A nanobody against a bacterial quinol monooxygenase

A leucine on one of the target's strands marks this site on quinol monooxygenase, meeting the starting nanobody through both its side chain and its backbone. Beside the strand lie a loop and a helical surface. Structures and binding outcomes here are all computed predictions rather than measurements.

Target sequence: MMRRVKPAMGALTLAAFMLAVGAGRQARALTVPDKPIVRIAEVEIDPAQIEEYKTYLREEIAASVAREPGVLSLSAVAIAGQPASIRLLEVYASDAAYQAHLRTPHFLKYKQGTADMVRSLRLIETEPVMLCAKGGGSYC

Starting nanobody: QVQLQESGGGLVQPGGSLRLSCAASGSIYKIDESGWYRQPPGKQREWVATIYGSGYTLYADSVKGRFAISRDNAKNTVYLQMNDLKPEDTAVYYCNAANSIGLSWGQGTQVTVSS

Here is the predicted structure of the unmutated complex.
Amino acid sequence: MMRRVKPAMGALTLAAFMLAVGAGRQARALTVPDKPIVRIAEVEIDPAQIEEYKTYLREEIAASVAREPGVLSLSAVAIAGQPASIRLLEVYASDAAYQAHLRTPHFLKYKQGTADMVRSLRLIETEPVMLCAKGGGSYC
Amino acid sequence: QVQLQESGGGLVQPGGSLRLSCAASGSIYKIDESGWYRQPPGKQREWVATIYGSGYTLYADSVKGRFAISRDNAKNTVYLQMNDLKPEDTAVYYCNAANSIGLSWGQGTQVTVSS
């Protein structure tokens, strides 16, 4: 049984609820840190709809990063000279954070609104080598 | 590459049930995301349900509680169990599947809910 390898990290709330005691209220709840989810998405968009697609995508990314503590980073680019070839690097604190992200109104709006714009999609699981940005980062 | 074929569509009375299958063939391995979509007559294709490699499922509001998506990895098949069918569920149903190789779509299966 080796299918579920993307646990996860997101345990800031884990401050409690396994009924730990002690100063910091995290004694037993902190025994296993979550593993982040780091994924590359490669999306090819119908060129006739690329500007509308990018409007959906910008709204979804902005809302996700602003509202979801477990969405650590979402970066989207178009390949130079290939405006409909979109590449994303997605970083979620944990599998639980990823699952919560999928249920948000802003993600669902994006998924429903872009259903007919996507010509192909590849989802690539990764292991981070280093994820650095100004202002730090857990994996820098 | 991955080829997808839907089956299980047909004519059913309101309140009835159907089970759609989406069988994958070719060089198949881990599917990271699979879903069902439908295109009602004269309308745009709309999302119905998704199942992820983790087993997590999502549903459009219009089908929650009536439809269930599931996967059988041994058969490389994704299913859509449709219960309590209504005339507005009439559509061509398409499946898709995404993995590290890419996204594939099936050719569609017709579901008609009519008395």

Numbering is sequential along each chain, with no antibody scheme applied. That leucine is the target's Leu121, which faces the binder's CDR3. CDR1 reaches the target's Leu123 and Lys111, while CDR2 and framework Trp47 rest on the helical surface. Every edit is to the binder, and each mutant is built from and compared with the reference, the best design so far.

The mutant with Leu58 to Ile and Leu103 to Glu should bind far less avidly than the starting design. In the reference, CDR2 Leu58 touches the target's Leu102, and CDR3 Leu103 lies against the target's Ser120 and Leu121, pairing backbones with the latter. The mutant has no reliable pose. A charge beside Leu121 is a plausible cause, but the two edits cannot be separated.

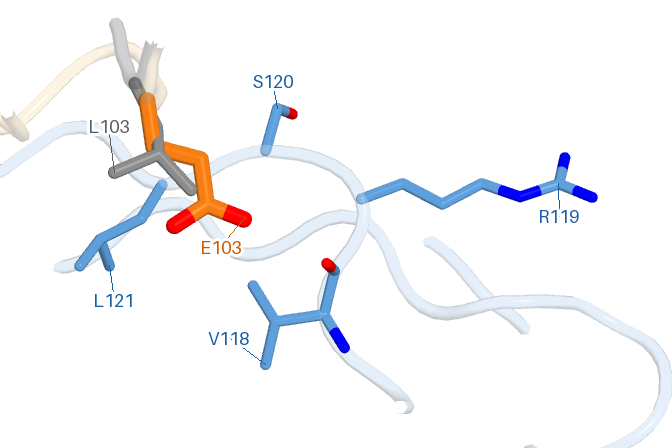
Leu103 to Glu, laid onto the earlier pose near target Ser120 and Leu121, with the old side chain gray, the new one orange and target residues blue. The close-ups each come from a single predicted structure, whose polar contacts are dashed; only those that persist from model to model count as bonds in the text.

Ala98 to Val, in CDR3, is predicted to outperform the reference. Alanine reaches only the target's Leu121, whereas valine touches Leu123 as well. The pose shifts, and the binder's Glu33 gives up its own contact with Leu123. The two extra methyl groups probably fill the space by these leucines better. This mutant becomes the reference.

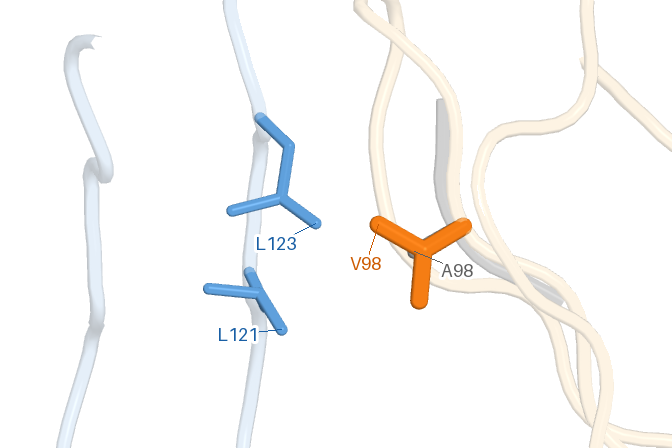
Ala98 to Val, with target Leu121 and Leu123.

Ile101 to Val is predicted to be roughly neutral for binding. Either side chain only grazes the target's Arg122, so the missing carbon probably contributes little at this CDR3 position. The reference keeps isoleucine.

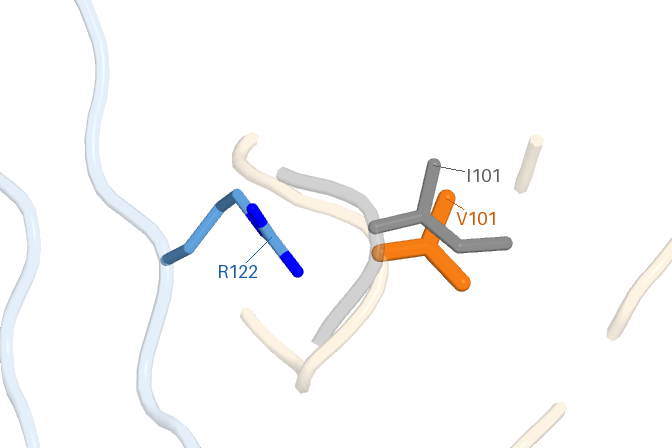
Ile101 to Val, with target Arg122.

Asp32 to Pro, in CDR1, probably leaves recognition of the target about intact in the model. Aspartate rests on the target's Leu123, while proline merely brushes Glu125. The binder's Lys30 loses a salt bridge to Glu125, but its Glu33 regains Leu123 and its Val98 picks up Arg122. These changes may cancel, and the edit is not kept.

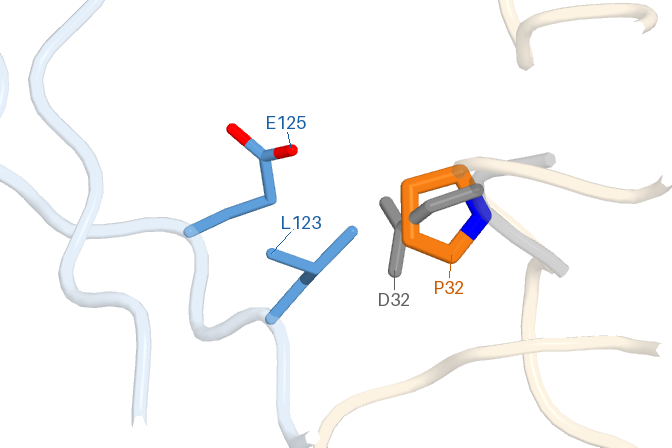
Asp32 to Pro, with target Leu123 and Glu125.

Following Lys30 to Gly, the modelled complex shows impaired binding. This CDR1 lysine forms a salt bridge with the target's Glu125, and glycine makes no lasting contact. Losing the charge pair is the likely cost, perhaps along with a floppier loop. Lysine stays.

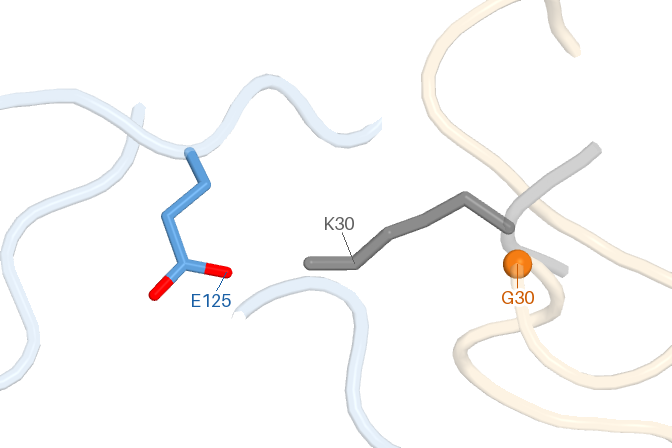
Lys30 to Gly, with target Glu125.

For Tyr52 to His with Ser100 to Thr, the calculation suggests poorer binding. CDR2 histidine still touches the target's Leu102, and CDR3 threonine keeps the backbone hydrogen bond to Arg122. The binder's Trp47 gains a backbone hydrogen bond to Gln112, while its Asp32 loses Leu123. A smaller, more polar ring may cover the target's Leu102 less well, but the contacts do not single out either edit. Both are dropped.

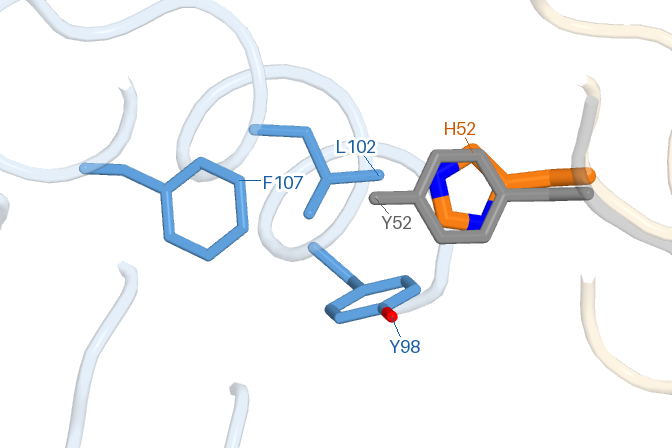
Tyr52 to His, with target Tyr98, Leu102 and Phe107.

With Val98 to Asp, the binder should bind far less avidly than the reference. Valine sits against the target's Leu121 and Leu123, and with aspartate no dependable pose emerges. A carboxylate there would presumably shed water without finding a partner on either leucine. Valine stays.

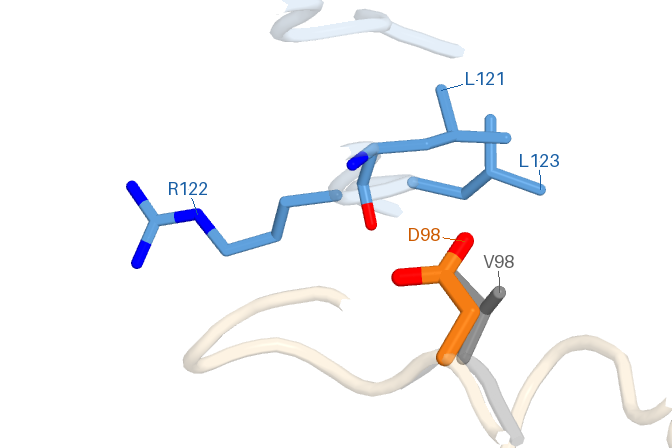
Val98 to Asp, with target Leu121, Arg122 and Leu123.

Asn99 to Asp, in CDR3, is expected to roughly match the reference. Asparagine skims the target's Leu121, Arg122 and Leu123, and aspartate skims the last two. The new charge forms no salt bridge with Arg122, which suggests that this side chain has little part in the interface. The edit is not adopted.

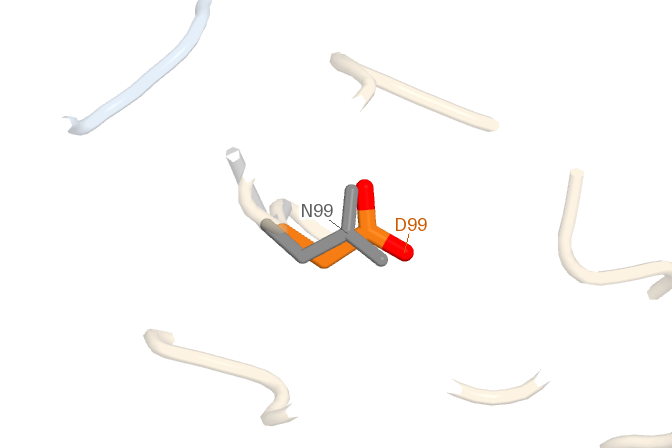
Asn99 to Asp, with no target residue near enough to draw.

Val98 to His is predicted to be strongly destabilizing for binding. Valine's fit against the target's Leu121 and Leu123 gives way to an uncertain pose. The ring is probably too bulky or too polar; together with the alanine and aspartate results, this points to a small hydrophobic space. The reference is unchanged.

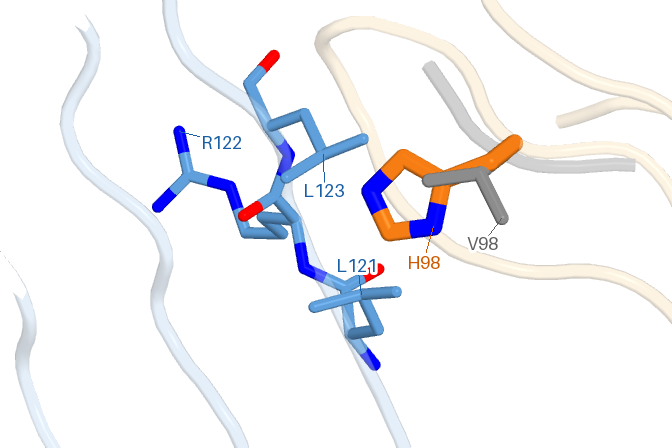
Val98 to His, laid onto the earlier pose, with target Leu121, Arg122 and Leu123.

Per the model, Gly102 to Lys probably impairs recognition severely. This CDR3 glycine has only glancing contact with the target's Leu121 and Arg122, yet the mutant cannot be placed with confidence. Lysine might crowd the strand, repel Arg122 or disfavor a turn that needs glycine. Glycine is retained.

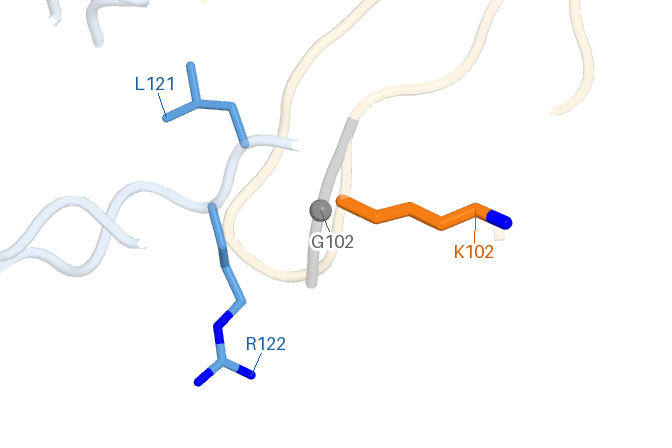
Gly102 to Lys, with target Leu121 and Arg122.

Following Asn99 to Pro, the complex shows greatly impaired predicted binding. Asparagine's light contacts with the target's Leu121 to Leu123 hardly account for the loss of a credible pose. Since aspartate is tolerated, the backbone is the likelier explanation: proline restricts its shape and removes an amide hydrogen. Asparagine stays.

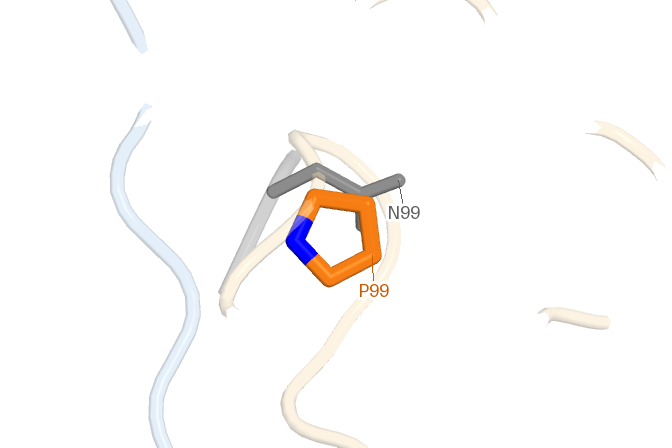
Asn99 to Pro, laid onto the earlier pose, with no target residue near enough to draw.

Modelling Asp32 to Lys suggests better binding to the target. Lysine keeps aspartate's contact with the target's Leu123 and also lies along Glu125, forming a salt bridge with it. Proline removed the negative charge without a net gain, so the benefit probably comes from supplying a positive partner while preserving the packing. This mutant becomes the reference.

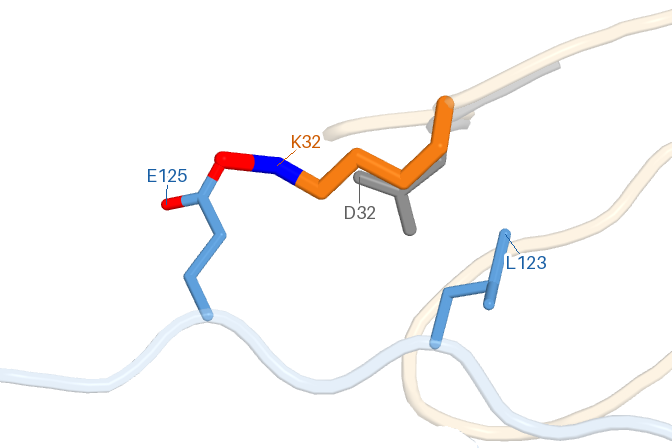
Asp32 to Lys, with target Leu123 and Glu125.

The binder carrying Glu33 to Thr should bind far less avidly than the reference. This CDR1 glutamate forms a salt bridge with the target's Lys111, and the mutant has no trustworthy pose. Threonine is short and uncharged, so it likely removes an important anchor. Glutamate stays.

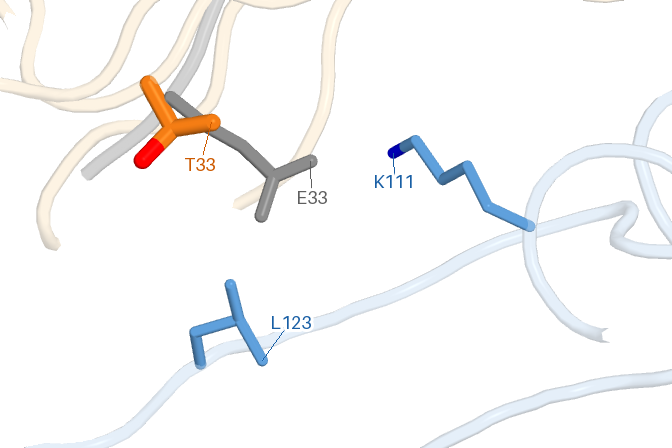
Glu33 to Thr, laid onto the earlier pose, with target Lys111 and Leu123.

Ser100 to Trp with Leu103 to Met is predicted to underperform the reference. Both CDR3 positions keep their backbone hydrogen bonds, but tryptophan lacks serine's contact with the target's Ile124, and methionine retains Leu121 while losing Ser120. New hydrogen bonds run from framework Gln44 to the target's Asp116, and from framework Arg45 to the backbone of Ala115 and Val118. They apparently fail to offset a looser fit along the strand. Either edit could be responsible, and neither is kept.

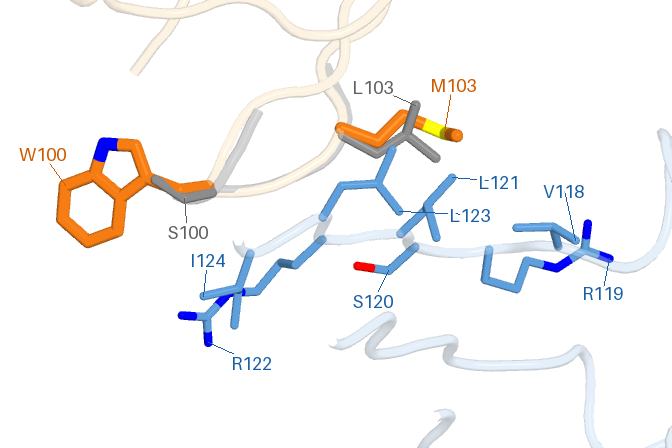
Ser100 to Trp and Leu103 to Met, with the target stretch from Val118 to Ile124.

Tyr56 to Leu with Leu58 to Thr is predicted to be strongly stabilizing for binding. In CDR2, leucine at 56 keeps tyrosine's contacts with the target's Leu102 and Arg103. Position 58, which in the reference touches the target's Phe107, now meets Leu108. The binder's Arg45 loses a backbone hydrogen bond to Asp116 and nears the like-charged Arg119. Smaller side chains may let CDR2 settle better on the helical surface, but the contacts do not explain so large a gain, and neither edit is tested alone. Both are kept.

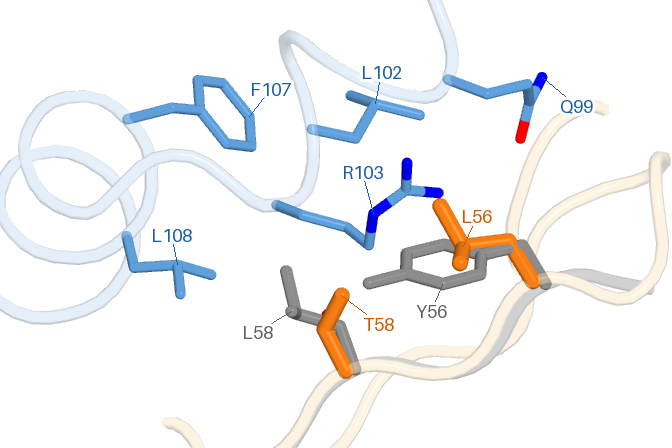
Tyr56 to Leu and Leu58 to Thr, with target Gln99, Leu102, Arg103, Phe107 and Leu108.

This last mutant is the best overall, combining Asp32 to Lys, Tyr56 to Leu, Leu58 to Thr and Ala98 to Val. Its modelled interface is confident, and its predicted binding is far better than that of the start.

Final nanobody: QVQLQESGGGLVQPGGSLRLSCAASGSIYKIKESGWYRQPPGKQREWVATIYGSGLTTYADSVKGRFAISRDNAKNTVYLQMNDLKPEDTAVYYCNAVNSIGLSWGQGTQVTVSS

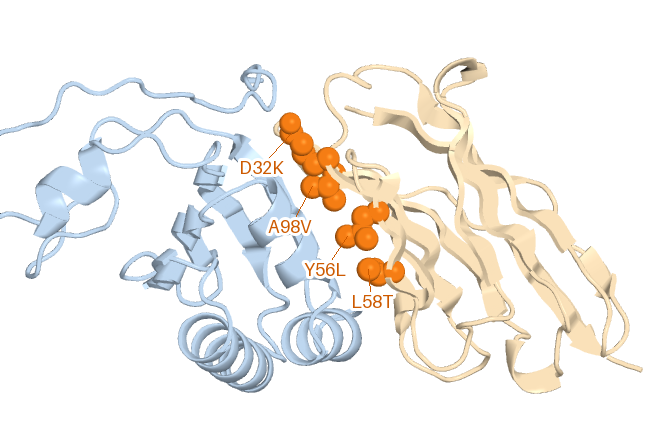
The whole final complex, with the target pale blue, the binder pale orange and side chains that differ from the start as orange spheres.

The predictions favor a CDR3 that lies closely along the target's strand. They favor a small hydrophobic side chain, valine, at binder position 98 against Leu121 and Leu123, with glycine retained at 102. In the final model, the binder's Asn99 and Leu103 pair backbones with those two leucines. In CDR1, the preferred charges complement the target's: glutamate at 33 for Lys111 and lysine at 32 for Glu125. Lysine at 30 is also preferred to glycine, although its salt bridge is absent from the final model.

On the helical surface, the favored CDR2 has leucine at 56 and threonine at 58 as a pair, alongside Tyr52 on the target's Leu102 and Ser54 hydrogen-bonded to Gln99. Framework Trp47 covers the target's Leu108, Lys111 and Gln112, and Arg45 pairs with Asp116, though neither is varied here. Binder positions 99 and 101 accept conservative changes. The predictions argue against a charged or bulky polar group at 98, proline at 99, lysine at 102, and removing the charges at 30 and 33.